Side-chain swaps in a minibinder against a Bacillota recombinase

The target is a resolvase/invertase-type recombinase catalytic domain-containing protein from Bacillota.

Target sequence: MQKLKMAAYCRVSTDQEEQLLSYENQVNYYTNYISENPLYEYAGTYADEGISGTNTKKRDEFNRMIADCRAGKIDMIITKSISRFARNTLDCLNYVRELKDLGIGIIFEKENINNLRAKGEVLLTILSSLAQDESRSIS

Starting minibinder: MSEEAMRRLVRRLVREHMELYDREPGYSPLEIILMVFQKAAPEVPDEDAQELGPMIVREFMRRLRAR

Modelled complex:
Amino acid sequence: MQKLKMAAYCRVSTDQEEQLLSYENQVNYYTNYISENPLYEYAGTYADEGISGTNTKKRDEFNRMIADCRAGKIDMIITKSISRFARNTLDCLNYVRELKDLGIGIIFEKENINNLRAKGEVLLTILSSLAQDESRSIS
Amino acid sequence: MSEEAMRRLVRRLVREHMELYDREPGYSPLEIILMVFQKAAPEVPDEDAQELGPMIVREFMRRLRAR
């Protein structure tokens, strides 16, 4: 039986000294987490810098992860929270919808959500409603 | 469940989580909305659950904008 390929998406410290330690700690955490489940195979850790809004280079690893998803290299993503994954509501909606259409699962640990389980449709409904509400306030 | 009963549940839970939102500035609106949904969903029959998400969003955003 072929295991599902699971990748981790995470954020690392912007402090240069702490950045390497943060990356190594998260790689160790997710490698162990994924390896403890016989359904999954570790597909790598994709890590971008911190919180601050930046140009497109700040999300280079996220973009690489999405490209790998489209190429069939990743079957599941795990990340700490929605806020670590997406910059805004529309961004989140678009990627969660694309991943679901590709049959790729995403687990948000803080929210305890898997987009391919029953709660995944609820997430899309909430994101759609919130994005629509935000759009109406602009018009 | 009646729409009125569901609306009362949503208003109560949103009010309670608004206090959390005010106390802990690290939460996003989406995180709070999802927390409210997780608390409310067990109280609502499955046939009414699809209306729950949008109702929570509407109530939360109404309170947030009233600030």
């Amino acid at each position: 039986m072929q295991k599902l390929k699971m990748a981790a998406y995470c954020r690392v410290s912007t402090d240069q000294e702490e950045q390497l330690l943060s990356y190594e700690n998260q790689v160790n955490y997710y490698t162990n987490y994924i390896s403890e489940n016989p359904l999954y195979e570790y597909a790598g850790t994709y890590a971008d810098e911190g919180i601050s809004g930046t140009n497109t280079k700040k999300r280079d690893e996220f973009n690489r992860m999405i490209a790998d998803c489209r190429a069939g290299k990743i079957d599941m993503i795990i990340t700490k929270s929605i806020s670590r994954f997406a910059r805004n509501t529309l961004d989140c909606l678009n990627y969660v919808r694309e991943l679901k259409d590709l049959g790729i699962g995403i687990i948000f640990e803080k929210e305890n959500i898997n987009n391919l389980r029953a709660k995944g449709e609820v997430l899309l409904t909430i994101l759609s409603s919130l994005a629509q509400d935000e759009s109406r306030s602009i018009s | 469940m009646s729409e009125e009963a569901m609306r009362r549940l949503v208003r109560r839970l949103v009010r309670e989580h608004m206090e959390l939102y005010d106390r802990e500035p690290g939460y996003s609106p989406l995180e709070i909305i999802l927390m409210v949904f997780q608390k409310a969903a067990p109280e609502v029959p499955d046939e009414d659950a699809q209306e729950l998400g949008p109702m929570i969003v509407r109530e939360f955003m109404r309170r947030l904008r009233a600030r």

All structures here are computed, and so are the effects on binding, none of which has been checked by experiment.

The first round tries R65Q in the binder's helix 3, and the design is predicted to rank below the starting one. The arginine forms a salt bridge with target D133 and a hydrogen bond to its backbone. Glutamine trades these for a hydrogen bond to target S137, apparently a poor substitute for the charge pair. The starting design remains the template, the best so far, on which the next swap is made.

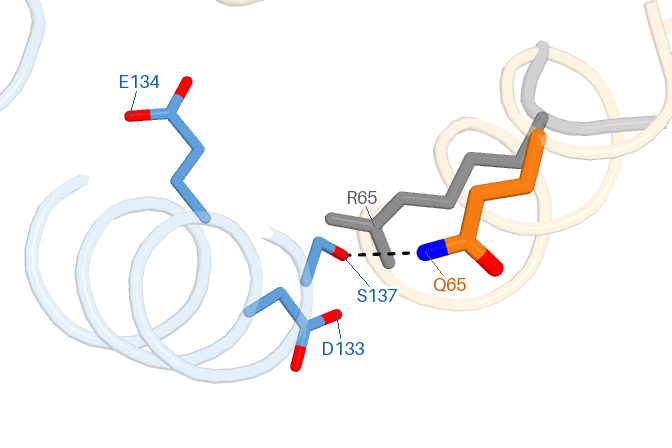
R65Q beside target D133, E134 and S137, with the old side chain in gray, the new one in orange and target residues in blue. In every panel, a dashed line is a polar contact in that particular model; a bond that most other predictions lack is treated as absent in the text.

Next is F37V in helix 2, and my guess from the modeling is that it weakens binding. Both side chains rest against target V122 and I126, but the much smaller valine probably covers this hydrophobic patch less well. Binder R65 also ends up near the like charge of target R136. The template keeps F37.

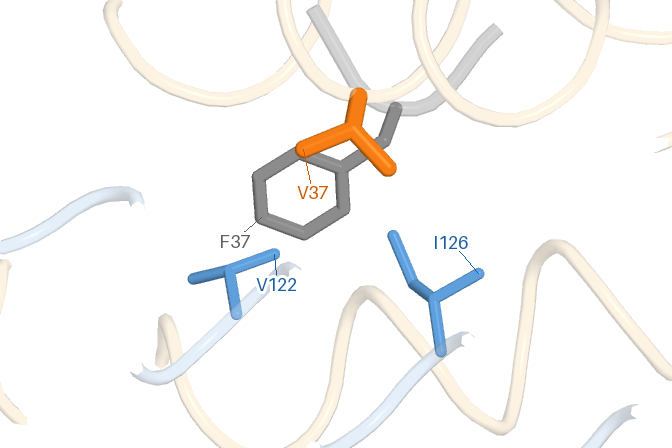
F37V with target V122 and I126.

The predicted consequence of M61W in helix 3 is much weaker binding. Methionine lies against target L130 and D133, whereas the tryptophan variant cannot be placed reliably on the target, so there are no new contacts to read. A rigid double ring may be hard to fit where a slim, flexible chain sits. The swap is dropped.

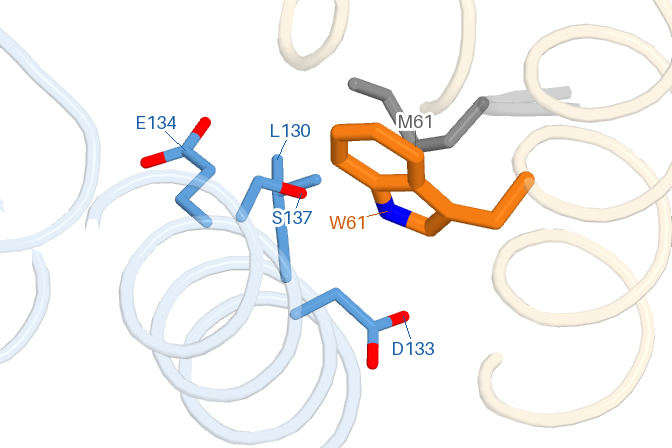
M61W with target L130, D133, E134 and S137.

Round four combines F37Y/Q50R, which is expected to improve affinity for the target. Tyrosine keeps an aromatic ring on target V122 and I126 and adds a hydroxyl. In helix 3, arginine only grazes target T125, as glutamine does. These nearly identical contacts do not explain the gain, and neither swap can claim it alone. Both go into the template.

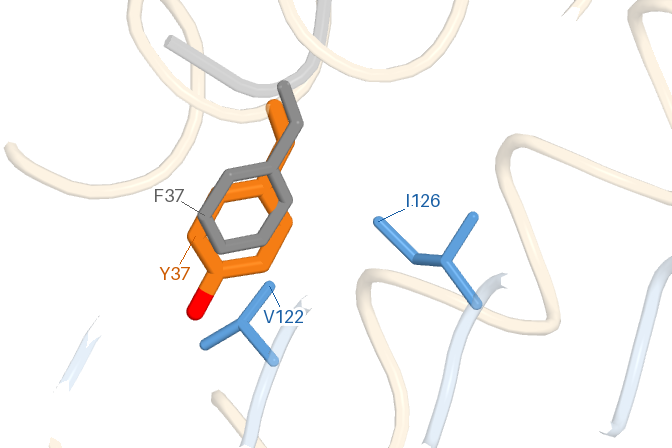
F37Y with target V122 and I126.

Modeling suggests that with Q38G/R50D the binder loses affinity. Q38 in helix 2 brushes target E111 and K119, and R50 brushes target T125; neither replacement holds a lasting contact, although binder D46 picks up a salt bridge to target K119. Glycine and aspartate are both poor helix formers, which could contribute, but their effects cannot be separated here. Neither is kept.

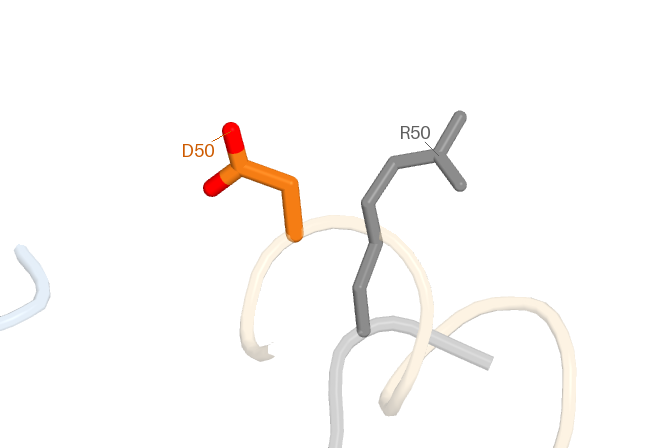
R50D, with no target residue near enough to be drawn.

Round six returns to R65Q, and with it the binder is predicted to rank below the updated template. Here the arginine makes a salt bridge to target D133 and a hydrogen bond to target S137. Glutamine preserves the hydrogen bond, which points more directly to the missing charge pair as the cost. R65 stays.

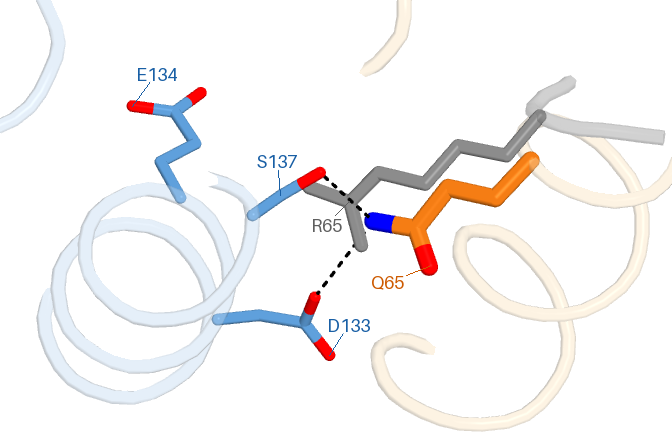
R65Q with target D133, E134 and S137.

For G26E/E31D, my reading of the prediction is that binding is about unchanged. Binder loop residue G26 is in marginal contact with target K110, and glutamate there finds no regular partner. In helix 2, D31 keeps the salt bridge to target K110 and remains near the like charge of target E111. It gives up E31's packing against that lysine, and binder L34 stops packing against target E111. The shorter acid seems adequate in this pairing, but the template stays as it is.

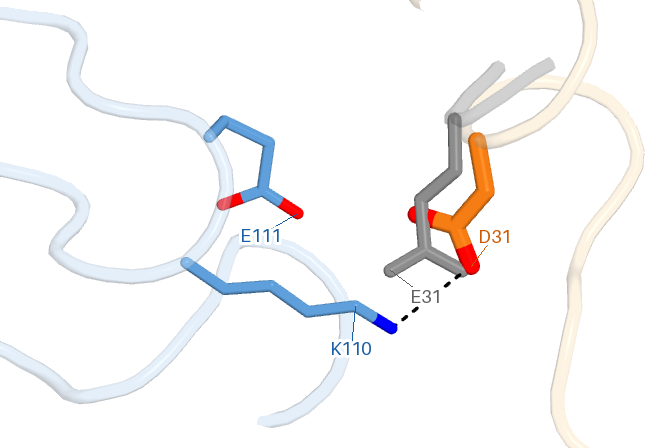
E31D with target K110 and E111.

The computed consequence of Y37L/P54N is weakened binding. Leucine still meets target V122 and I126, while in helix 3 asparagine replaces proline's packing on target T125 with a light touch on T125 and S129. Together with F37V, this hints that position 37 prefers an aromatic ring to an aliphatic chain, though the asparagine may share the blame. Both swaps are discarded.

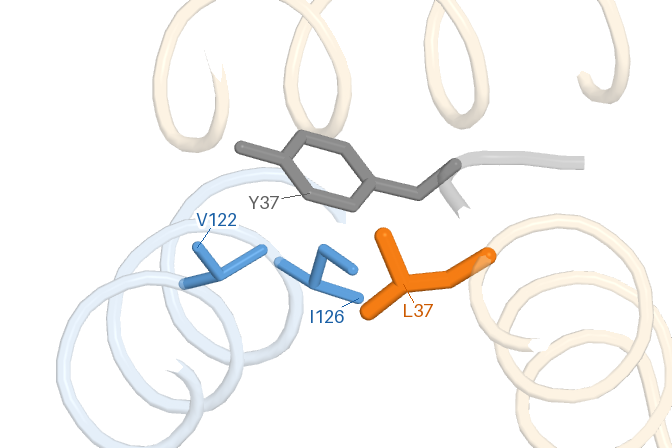
Y37L with target V122 and I126.

Round nine tries R65E, which is predicted to weaken affinity sharply. The salt bridge to target D133 and the hydrogen bond to target S137 both disappear, and a carboxylate now sits close to that aspartate. The series makes electrostatic sense: positive arginine does best, neutral glutamine worse and negative glutamate far worse. The template keeps its arginine.

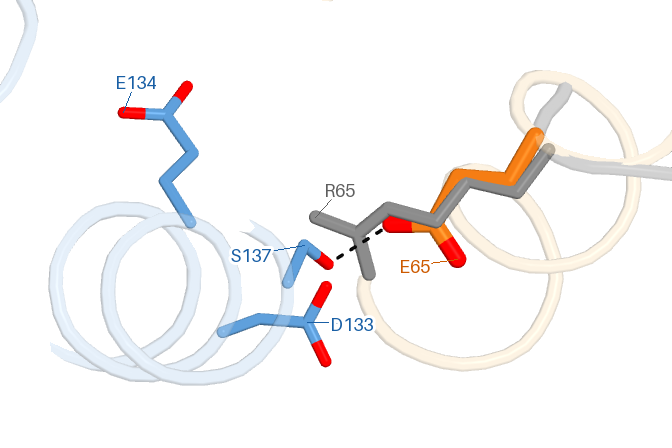
R65E with target D133, E134 and S137.

Modeling suggests that L30Y in helix 2 costs the binder affinity. Like leucine, tyrosine nestles against target I82, L127 and L130, and it adds a hydrogen bond to target T89. Contacts shift elsewhere too: binder G26 gains a backbone hydrogen bond to target K110, and binder L34 gains contact with target I126 while Y37 loses it. I suspect the larger ring changes how the helix sits, at a price the new hydrogen bonds do not repay. L30 stays.

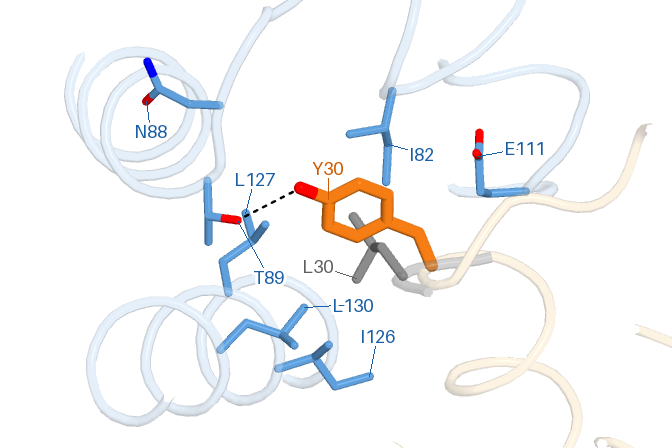
L30Y with target I82, N88, T89, E111, I126, L127 and L130.

With I33F/R50D, the binder is predicted to rank far below the template. I33 in helix 2 normally lies on target I126 and L130, and R50 skims target T125, but the variant has no trustworthy bound arrangement to compare. Crowding by the phenyl ring is plausible. However, R50D also appears in an earlier losing pair, so I cannot pin the loss on I33F alone. Neither swap goes forward.

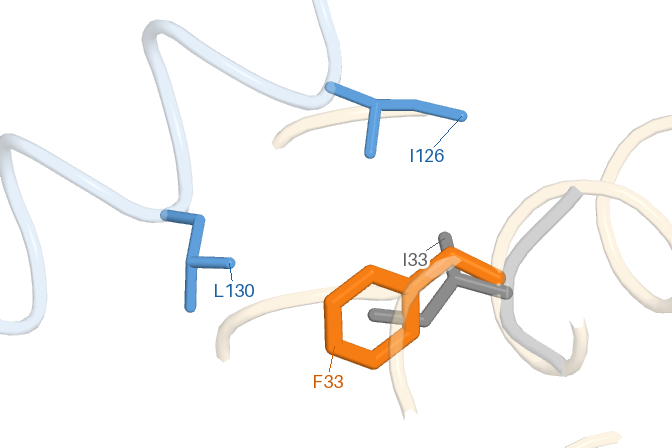
I33F with target I126 and L130.

Round twelve brings Q38D, and my guess from the modeling is that it strengthens binding. Where glutamine only brushes target E111 and K119, aspartate forms a salt bridge with K119. Turning a loose polar contact into a charge pair is the likely reason, and since the swap comes alone, it earns the credit. D38 joins Y37 and R50 in the template.

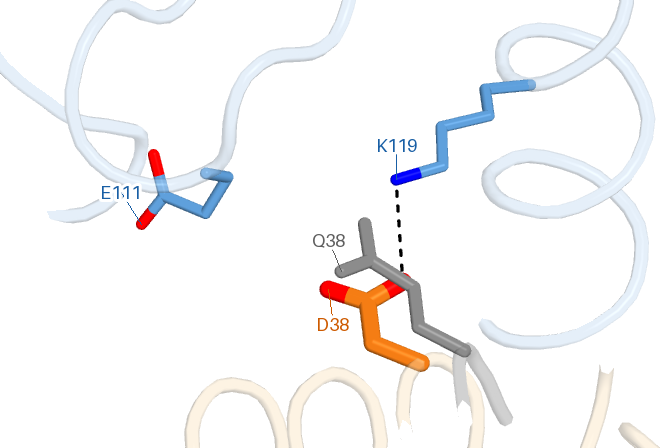
Q38D with target E111 and K119.

The predicted consequence of L34V/P54N is a large loss of binding. From helix 2, L34 reaches target E111, I113 and L123, while valine reaches only I113. Asparagine again exchanges proline's packing on target T125 for glancing contacts with T125 and S129. The shorter valine probably leaves a hydrophobic site underfilled, although the pairing prevents a clean assignment. The template is unchanged.

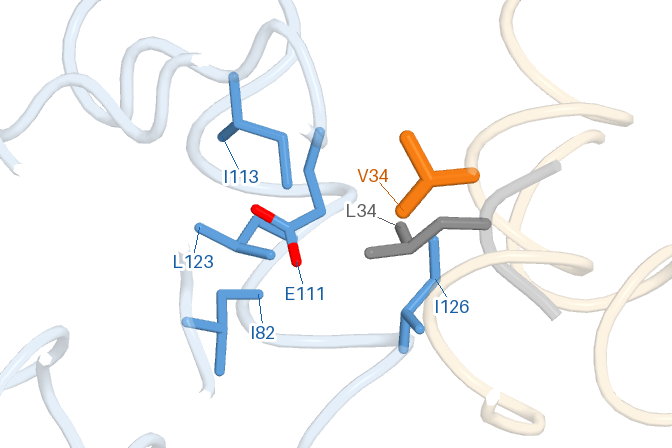
L34V with target I82, E111, I113, L123 and I126.

M61W comes up again on the current template and is expected to weaken affinity greatly. This time the contacts can be read: tryptophan lies against target L130 and D133, as methionine does, and extends to E134. Meanwhile binder R65, a helical turn away, loses its salt bridge to target D133. The bulky ring appears to gain surface at the expense of its neighbor's charge pair. M61 stays.

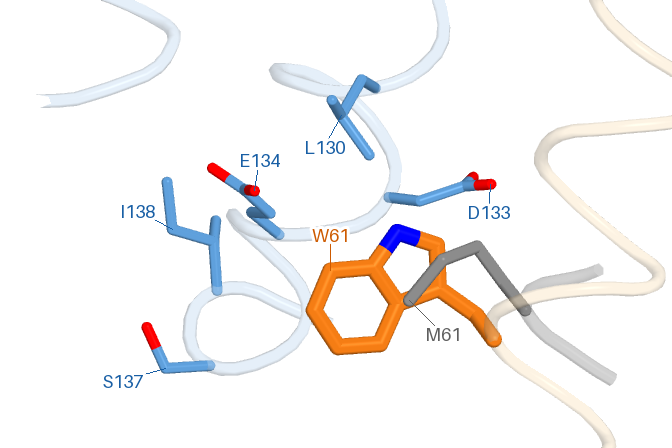
M61W with target L130, D133, E134, S137 and I138.

Modeling suggests that with V57T in helix 3 the binder roughly retains its affinity. Valine contacts target I126, S129 and L130; threonine keeps S129 and L130, and binder L30 gains contact with target L123. Threonine has nearly the same branched shape, and a partly polar site may tolerate its hydroxyl. With no clear gain, the template keeps valine.

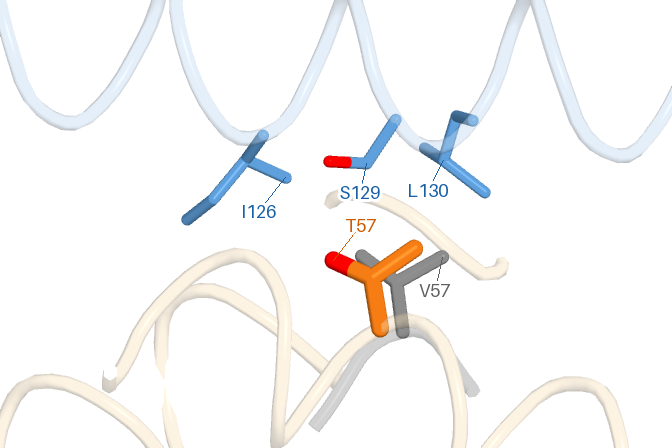
V57T with target I126, S129 and L130.

With A49W, also in helix 3, the binder is predicted to rank alongside the template. Alanine has no persistent contact with the target, whereas tryptophan reaches target E121 and V122. The added contact brings no evident benefit, perhaps because it lies at the rim of the interface. The swap is not adopted.

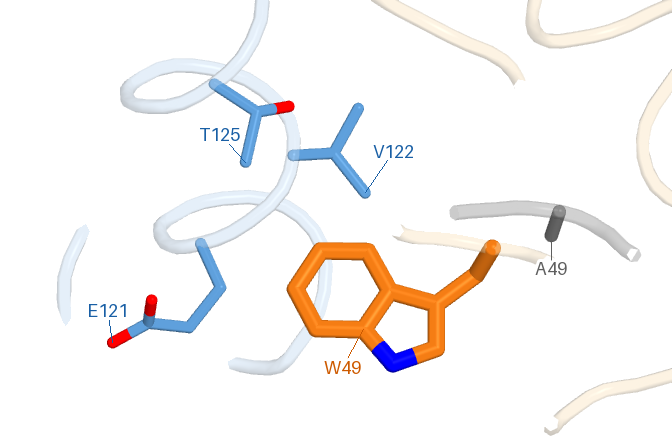
A49W with target E121, V122 and T125.

Round seventeen pairs L34Y/L64I, and my guess from the modeling is that binding becomes much weaker. Tyrosine keeps leucine's contacts with target I113 and L123, exchanges E111 for I126 and hydrogen bonds to the backbone of target K119, while binder L30 comes away from target L130. Neither side chain at 64, in helix 3, engages the target consistently. I suspect the ring is too large for its site and displaces helix 2, though an indirect effect of I64 cannot be excluded. Both leucines stay.

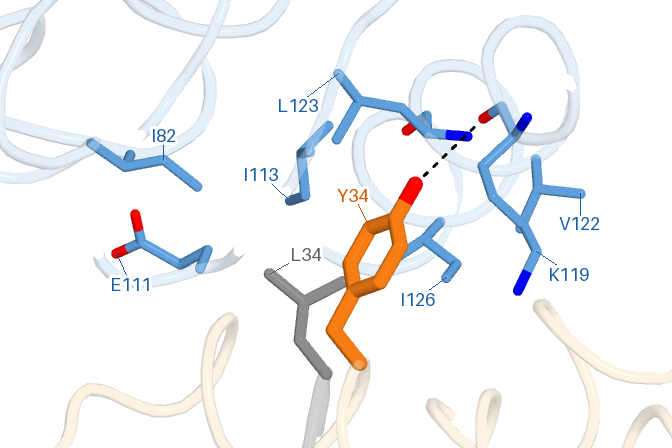
L34Y with target I82, E111, I113, K119, V122, L123 and I126.

The computed consequence of P54A is stronger binding. Alanine only skims target T125 and S129, where proline packs against T125, so the local contacts do not explain it. Elsewhere, binder Y37 gains packing against target K119, and binder E31 is no longer close to the like charge of target E111. Replacing proline with a small, helix-friendly residue may let helix 3 relax and the binder settle differently. Asparagine also removes the proline, but it favors helices less and appears only alongside other swaps. A54 enters the template.

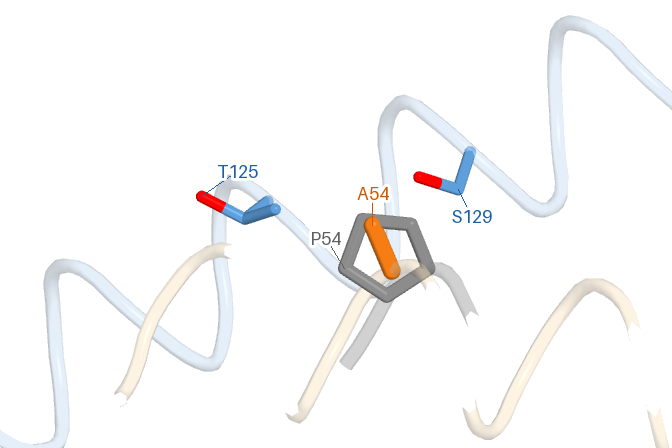
P54A with target T125 and S129.

Round nineteen revisits A49W, which is now expected to weaken affinity for the target. Alanine and tryptophan both just graze target V122, and with tryptophan binder L34 loses its contact with target L123. On this template the ring seems to disturb packing elsewhere while gaining none of its own, so a swap that is neutral in one background need not be neutral in another. A49 stays.

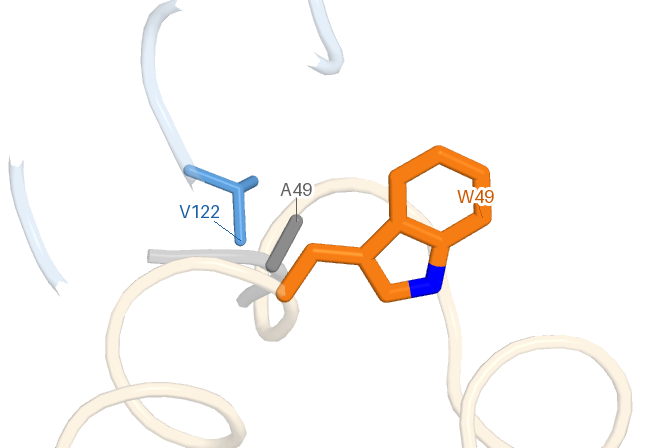
A49W with target V122.

The best design overall is the template from round eighteen, carrying F37Y/Q38D/Q50R/P54A. It is predicted to rank far above the starting minibinder, and its interface is modeled with confidence.

Final minibinder: MSEEAMRRLVRRLVREHMELYDREPGYSPLEIILMVYDKAAPEVPDEDARELGAMIVREFMRRLRAR

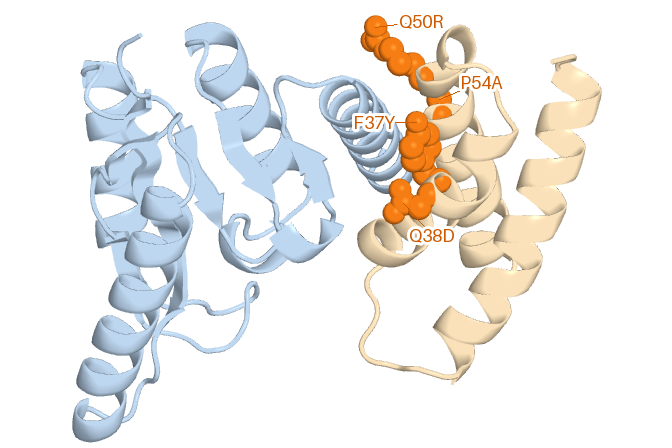
The whole final complex, with the target in pale blue, the binder in pale orange and the side chains changed by F37Y/Q38D/Q50R/P54A as orange spheres.

The predictions favor a binder that covers the target's hydrophobic surface with medium-sized side chains from two helices. From helix 2, L30 meets target I82, L127 and L130, I33 meets target I126 and L130, and L34 meets target I113 and L123. From helix 3, V57 and M61 both lie against target L130, and threonine is tolerated at 57. Position 37 is where an aromatic ring is favored, with the final tyrosine resting on target K119 and V122.

Around that center, the models favor complementary charges: an acid at binder position 31 for target K110, aspartate at 38 for target K119 and arginine at 65 for target D133. They also prefer alanine to proline at 54. Binder R50 ends up hydrogen bonded to target T125, though its contribution is never isolated.

The predictions argue against a neutral or, above all, an acidic replacement for R65, and against bulky rings at 30 and 61. Rings at 33 and 34, valine at 34 and aspartate at 50 also fare badly, though only as parts of paired swaps, and tryptophan at 49 is neutral at best. In these models, extra contacts do not pay when they come at the expense of the existing packing or a salt bridge.